# Shaping a minibinder against a Sphingomonadales PAS/PAC domain

An arginine on one of the target's strands stands out at this site, a positive charge close to a stretch of hydrophobic strand and helix surface. The target is a PAS/PAC domain from Sphingomonadales, and the binder is a 70-residue miniprotein with two helices. All structures and changes in binding described here come from computation, not experiment.

Target sequence: MASILQQMFDRSSVALTLADENQEDCPLIAINNRFTEVTGYPAEDVIGRNCRFLQPTGGAGPVRDDIRAFIDTPDRSEGRFLIANVTRDGTPFLNIVYLARLHGPSGERFILGSQFNVDLDQSRVFIYERSLRESLNDIRNLFSDHDWTMLGSMSAIANSAALIAQFRLDREGASE

Starting binder: MTREEVRRELRRILRELRRDFRDMERQFRRTLREYPDDPALQRRVRILRREDRAMYRADVRKVRRLLREL

This is the structural model for those sequences.
């Protein structure tokens, strides 16, 4: 399971993180190579740490309150946040952060994260969004085979497109 | 899945798309207000905002088309 997840994480073209909400201070337990490219932080420097290390000295202002509100509201399944962060070498950047909750059958609670560095990536945001949806669908499929639930609406949108496609195929077969 | 279940799910998706779009619009406006003396950031945020609106509109059109075709 963990090895397969890491392989899937490392094949993704978007930055991905996983944090454990059941551990004290919600530490990162996995990142992929793209996260390191976006932020400058390798895994050995960040696994076991809360992701606040990306925030500039003096804090991130009101958007930090939005992320805290998300964390403090367990019923909220996902959110997007526009935040000023800093890379490992101190370079400020504008980051689009996506967070989604994953719940496991034994009470596991994880937060899946994705980051888009607006200033570093020359890619258009829609390419990032499409790639993120593909990765979320892959993660959902992996975890659903093991009774995990991804709660985010972006994953639900991808799943609903598949349901609509299947519904249309069923109707075409029946109505012929 | 039944047609009613699919329709209900598509309507839920529209509500979530609108909520997410409104949340991001609020954050774009706040970021532009908080950094008035940074023209490079102002320009980048305005571009992001236009792209996000275009993606939102495309997603809404797609879901509405699917609802019509049910």
């Amino acid at each position: 399971m963990a090895s397969i997840l890491q392989q899937m994480f490392d094949r993704s073209s978007v930055a991905l993180t996983l944090a454990d909400e059941n551990q004290e201070d919600c530490p990162l337990i996995a990142i992929n190579n793209r996260f390191t490219e976006v932020t400058g932080y390798p895994a050995e420097d960040v696994i076991g740490r809360n992701c606040r290390f990306l925030q500039p000295t003096g804090g991130a202002g009101p958007v930090r309150d939005d992320i805290r509100a998300f964390i403090d509201t367990p019923d909220r399944s996902e959110g997007r946040f526009l935040i000023a962060n800093v890379t490992r070498d101190g370079t400020p950047f504008l980051n689009i952060v996506y967070l989604a909750r994953l719940h496991g059958p034994s009470g596991e609670r994880f937060i899946l994260g994705s980051q888009f560095n607006v200033d570093l990536d020359q890619s258009r945001v829609f390419i990032y969004e499409r790639s993120l949806r593909e990765s979320l669908n892959d993660i959902r499929n992996l975890f659903s085979d093991h009774d995990w639930t991804m709660l985010g609406s972006m994953s639900a949108i991808a799943n609903s497109a598949a349901l609509i496609a299947q519904f249309r195929l069923d109707r075409e077969g029946a109505s012929e | 899945m039944t047609r009613e279940e699919v329709r209900r799910e598509l309507r839920r998706i529209l509500r979530e798309l609108r909520r997410d779009f409104r949340d991001m619009e609020r954050q774009f406006r706040r970021t532009l207000r908080e950094y008035p003396d940074d023209p490079a950031l102002q320009r980048r945020v305005r571009i992001l905002r236009r792209e996000d609106r275009a993606m939102y509109r495309a997603d809404v059109r797609k879901v509405r088309r699917l609802l019509r075709e049910l």

Each candidate carries one swap in the binder and is compared with the working design, the best one up to that point.

## Around the target's strands

Could D23->E give the binder a tighter hold on the target? No, the predicted hold is looser. Aspartate at this helix 1 position forms a salt bridge with target R76, and so does glutamate. The longer side chain may cost more to hold in place, but the contacts do not explain the loss.

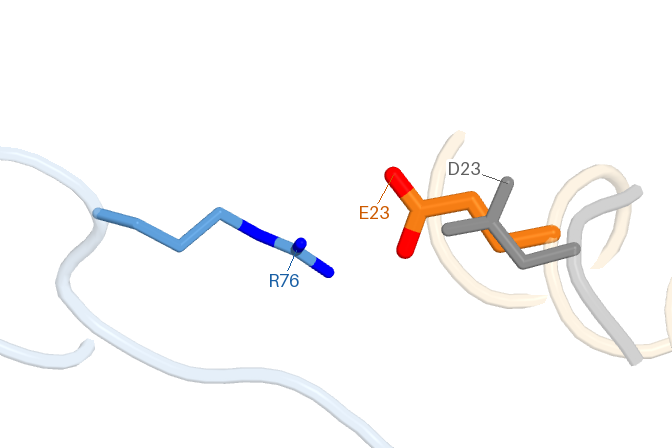
The D23->E swap beside target R76, with the old side chain gray, the new one orange and target residues blue. Here and below, any dashes link polar atoms that lie close in one sampled model; some don't hold up in repeat predictions, and the text doesn't count them.

Does L41->I strengthen the interaction? Yes, it strengthens modelled binding. The leucine, in helix 2, has no steady contact, whereas isoleucine rests against target P92. Binder Y35 also gains a hydrogen bond to the backbone of target A84, and binder E16 one to target S153, so the benefit may partly reflect a resettled interface. This candidate becomes the working design.

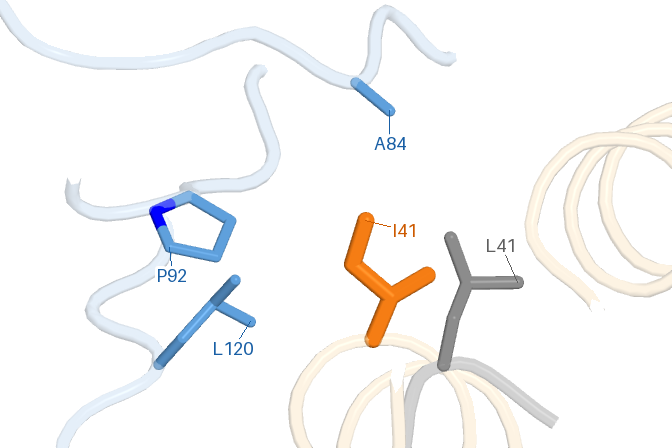
The L41->I swap with target A84, P92 and L120.

Could D20->S cost the binder some of its grip? Yes, the predicted grip loosens. In helix 1, the aspartate forms a salt bridge with target R80, although it also lies near negatively charged target E78. Serine avoids that repulsion and hydrogen-bonds to R80, but a neutral partner seems a poor substitute for the charge pair.

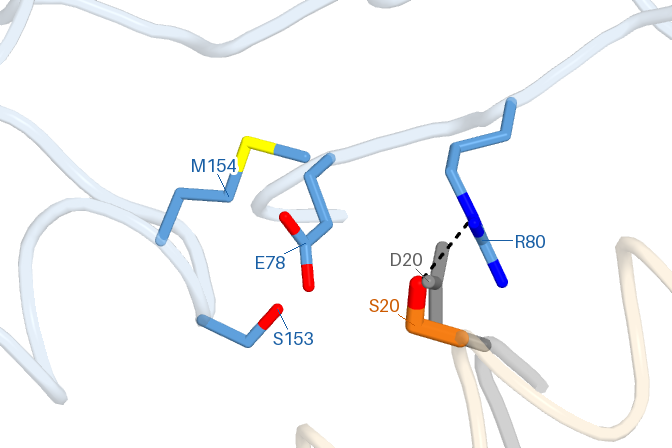
The D20->S swap with target E78, R80, S153 and M154.

## The end of helix 2 and the middle of helix 1

Is there any binding penalty from E69->M? Yes, a penalty is predicted. Near the end of helix 2, glutamate pairs with target R168. Methionine lies against target L169 instead, and the binder shifts, losing the contacts between its Y35 and target A84. The new hydrophobic contact apparently does not repay these losses.

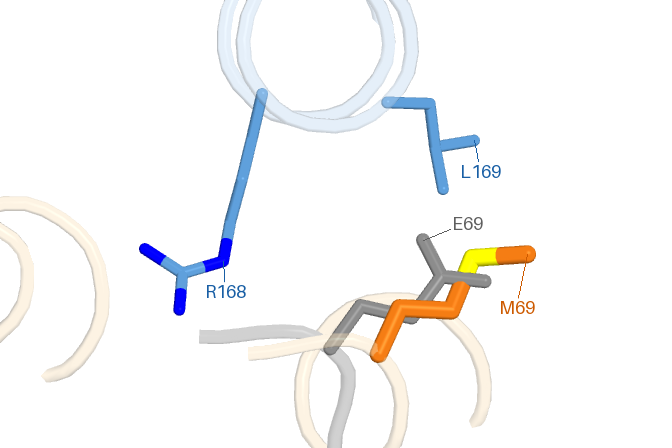
The E69->M swap with target R168 and L169.

Can the M24->H variant out-bind the working design? No, it is predicted to fall far short. In helix 1, methionine lies against target R80, whose long side chain offers a nonpolar stem. The histidine candidate cannot be placed reliably on the target, so its contacts are unknown. A rigid, polar ring may fit poorly where a flexible chain sits.

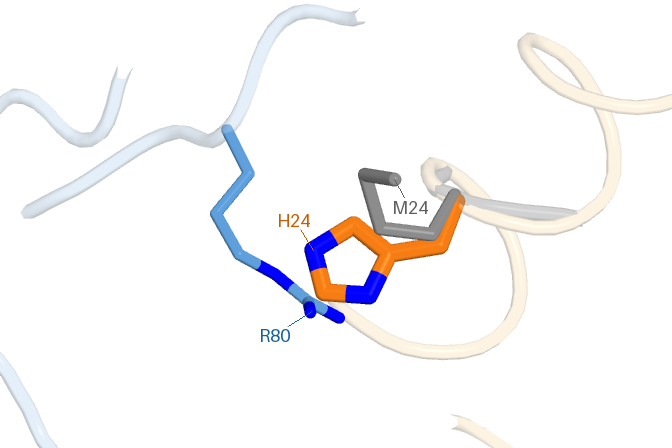
The M24->H swap, laid onto the earlier design's pose, beside target R80.

## Helix 2 across the hydrophobic patch

Does R44->A give the binder better affinity than the working design has? Yes, better computed affinity. Arginine contacts target L94, V118 and L120 and hydrogen-bonds to the backbone of target F126, while alanine only grazes the surface. However, binder I47 now meets target V125 and F126, and binder L48 reaches V125 too. Removing a bulky, charged side chain probably lets these hydrophobic neighbors settle in. The working design now carries I41 and A44.

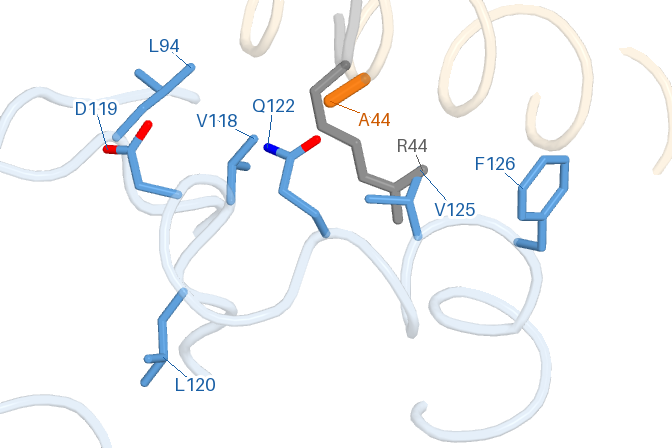
The R44->A swap with target L94, V118, L120, V125 and F126.

Could D52->K tighten the hold? No, the predicted hold stays similar. This position lies between opposite charges on the target. Aspartate pairs with R80 and sits uncomfortably near E129, while lysine pairs with E129 and sits near R80. Each has one attraction and one repulsion, which may explain the tie. D52 stays.

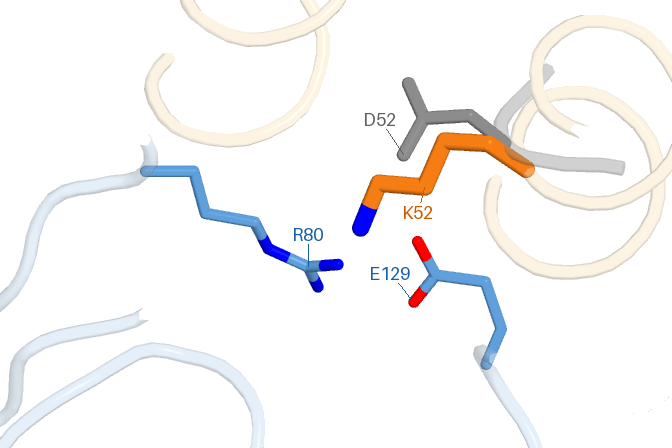
The D52->K swap between target R80 and E129.

## Helix 1 along the strand

Does Q27->K strengthen how the binder holds on? No, predicted binding gets much weaker. Glutamine hydrogen-bonds to the backbone of target R80 and L82 and leans on target F81. Its amide can both donate and accept hydrogen bonds, whereas lysine only donates and adds positive charge near R80. That is a plausible cause, but the lysine candidate has no dependable pose to inspect.

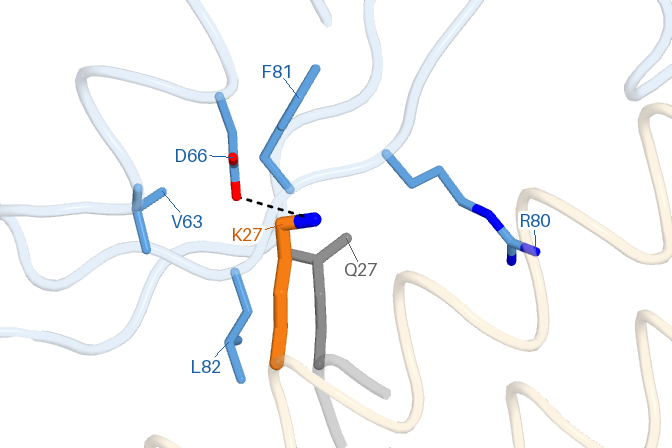
The Q27->K swap with target V63, D66, R80, F81 and L82.

Could M24->V cost the binder some grip? Yes, the modelled grip loosens greatly, and the binder's placement is again uncertain. Valine is hydrophobic but short, branched and less suited to a helix. Together with the histidine result, this suggests that methionine's reach and flexibility matter against target R80.

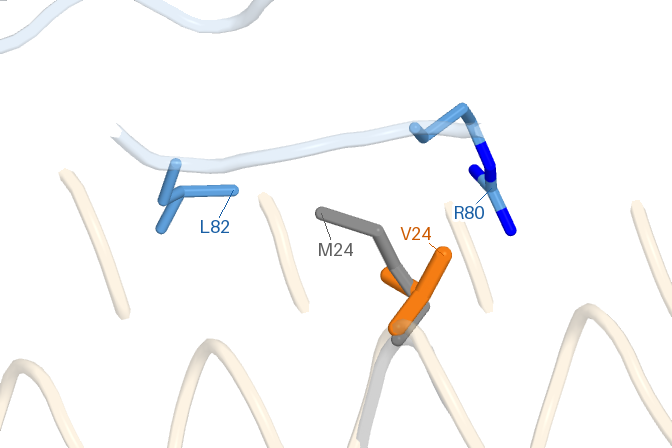
The M24->V swap, laid onto the earlier design's pose, with target R80 and L82.

Any binding penalty from F28->W? Yes, a large one is predicted. Both rings sit against target L82, but with tryptophan, binder L48 loses target Y128 and binder L66 loses target A161. The larger ring may wedge helix 2 away from the surface.

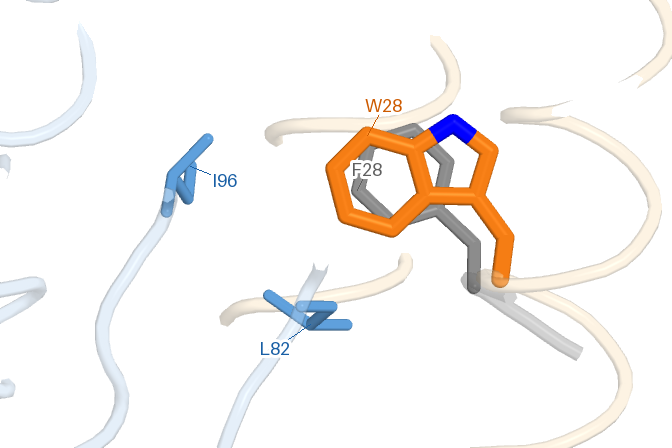
The F28->W swap with target L82 and I96.

## Along the target's last helix

Can the L70->R variant out-bind the working design? No, the prediction is a tie. The binder's final leucine rests on target F167, while arginine only brushes F167 and R171. New hydrogen bonds, from binder E16 to target S153 and binder K62 to target S160, may offset the lost packing. L70 is kept.

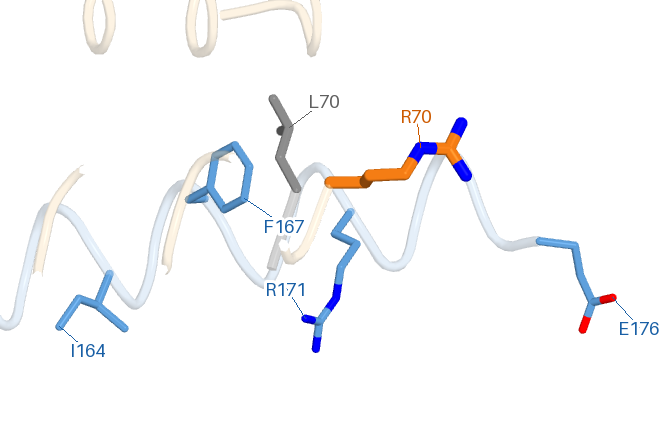
The L70->R swap with target I164, F167, R171 and E176.

Does L66->N give the binder better affinity? No, poorer predicted affinity. Leucine, late in helix 2, covers target A161 and I164, and asparagine keeps only I164. Farther away, binder I47 loses target V125 and F126. A small polar amide probably anchors the helix less well on this nonpolar surface.

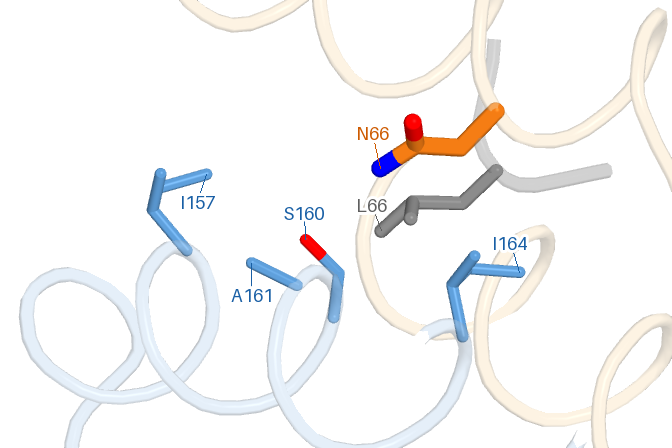
The L66->N swap with target I157, S160, A161 and I164.

Could E9->D give the binder a tighter hold? Yes, the computed hold is tighter. In helix 1, glutamate just skims target S160, and the shorter aspartate has no steady contact. Elsewhere, binder R30 gains a hydrogen bond to the backbone of target L82, and binder A44 settles on target V125. The effect looks indirect, and the local contacts do not explain it. D9 joins the working design.

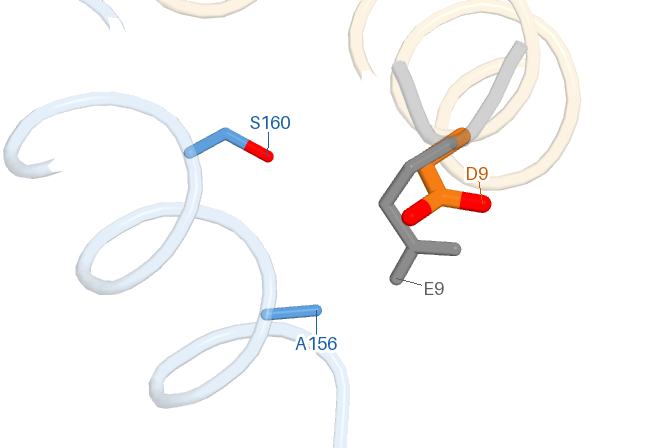
The E9->D swap with target A156 and S160.

## Helix 2 opposite target D119 to R133

Does I47->T strengthen the interaction? No, modelled binding gets weaker. Isoleucine covers target V125 and F126, while threonine contacts target Q122 instead and hydrogen-bonds to it. Binder A44 also loses V125. Covering the hydrophobic patch seems worth more than this polar contact.

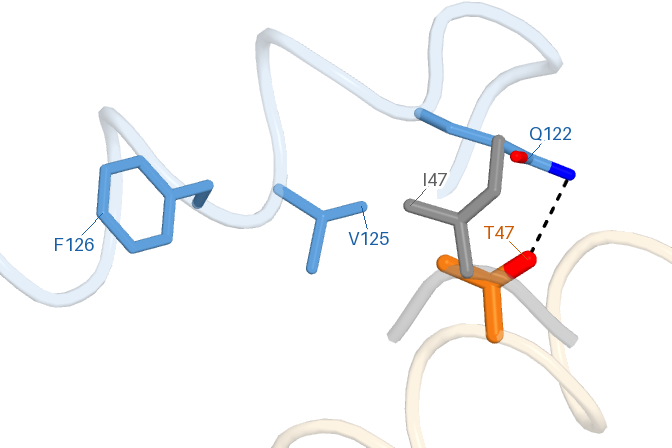
The I47->T swap with target Q122, V125 and F126.

Could M55->Q cost the binder some of its grip? No, the predicted grip stays about as before. Methionine lies against target E129 and R133, and glutamine keeps the R133 contact. These charged neighbors may tolerate either a polar or a nonpolar chain of this length. M55 remains.

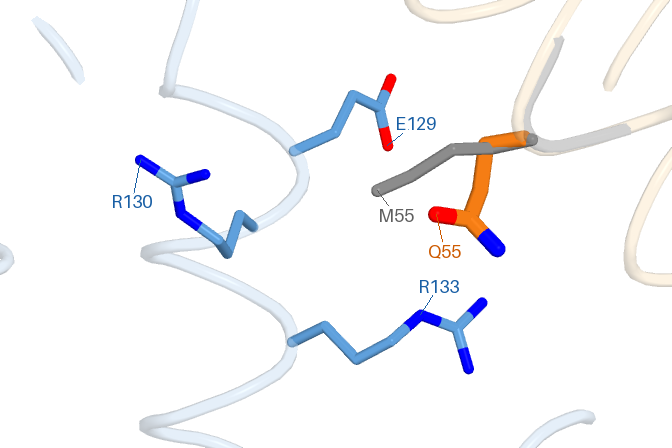
The M55->Q swap with target E129, R130 and R133.

Any binding penalty from R43->Y? None is predicted, and no bonus either. Arginine makes only glancing contact with target Q122, and tyrosine with target F126. Neither engages the surface much, which probably explains the tie, and R43 stays.

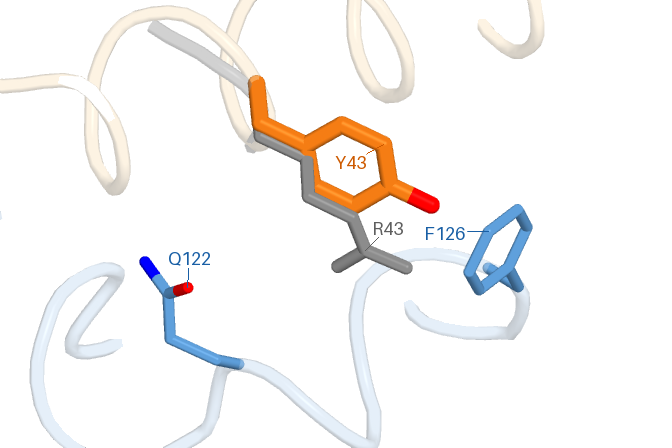
The R43->Y swap with target Q122 and F126.

Can the I41->Q variant out-bind the working design? No, it falls short in the prediction. By now, isoleucine only grazes target L94 and D119. Glutamine contacts both and hydrogen-bonds to D119, yet binder R30 loses its bond to target L82, and binder A44 and M1 lose target V125 and L163. The local gain may come at the expense of the overall fit.

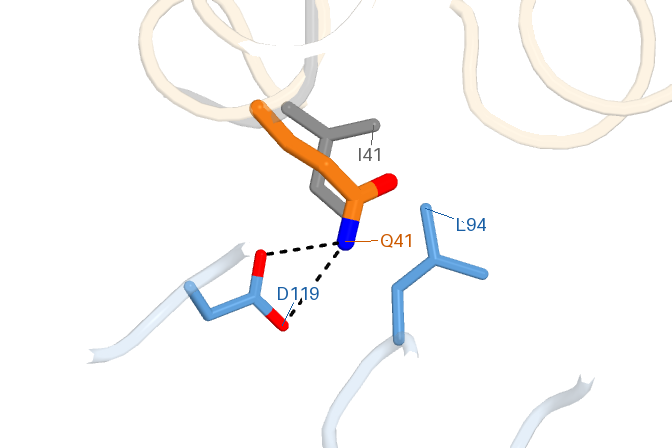
The I41->Q swap with target L94 and D119.

## The whole interface

The best design combines L41->I, R44->A and E9->D. It is predicted to bind far better than the starting binder, and its interface is modelled with confidence.

Final binder: MTREEVRRDLRRILRELRRDFRDMERQFRRTLREYPDDPAIQRAVRILRREDRAMYRADVRKVRRLLREL

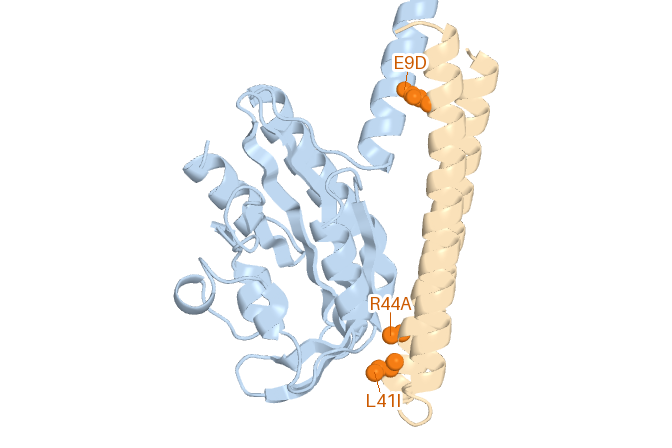
The final complex, with the target pale blue, the binder pale orange and the side chains that differ from the start as orange spheres.

## What this target wants

Along the target's strand from R80 to L82, the predictions favor an acidic side chain at binder position 20, a flexible methionine at 24, a backbone-bonding glutamine at 27 and phenylalanine at 28. Swaps at 24, 27 and 28 bring the largest predicted losses.

On the target patch formed by V125, F126 and Y128, they favor hydrophobic I47 and L48 in the binder, with a small residue at 44. On the target's last helix, binder L66 suits A161 and I164, while binder V6 and I13 add hydrophobic contacts that no swap tests. At the edges, the models prefer isoleucine at binder position 41, aspartate at 9 and 23, and glutamate at 69. Binder positions 43, 52, 55 and 70 each tolerate the one alternative tried.

The predictions argue against giving up the salt bridge at binder position 20, enlarging the ring at 28, or putting small polar residues at 47 and 66. They also discourage judging a swap by its own new contacts, since the fit of the rest of the binder can change with it.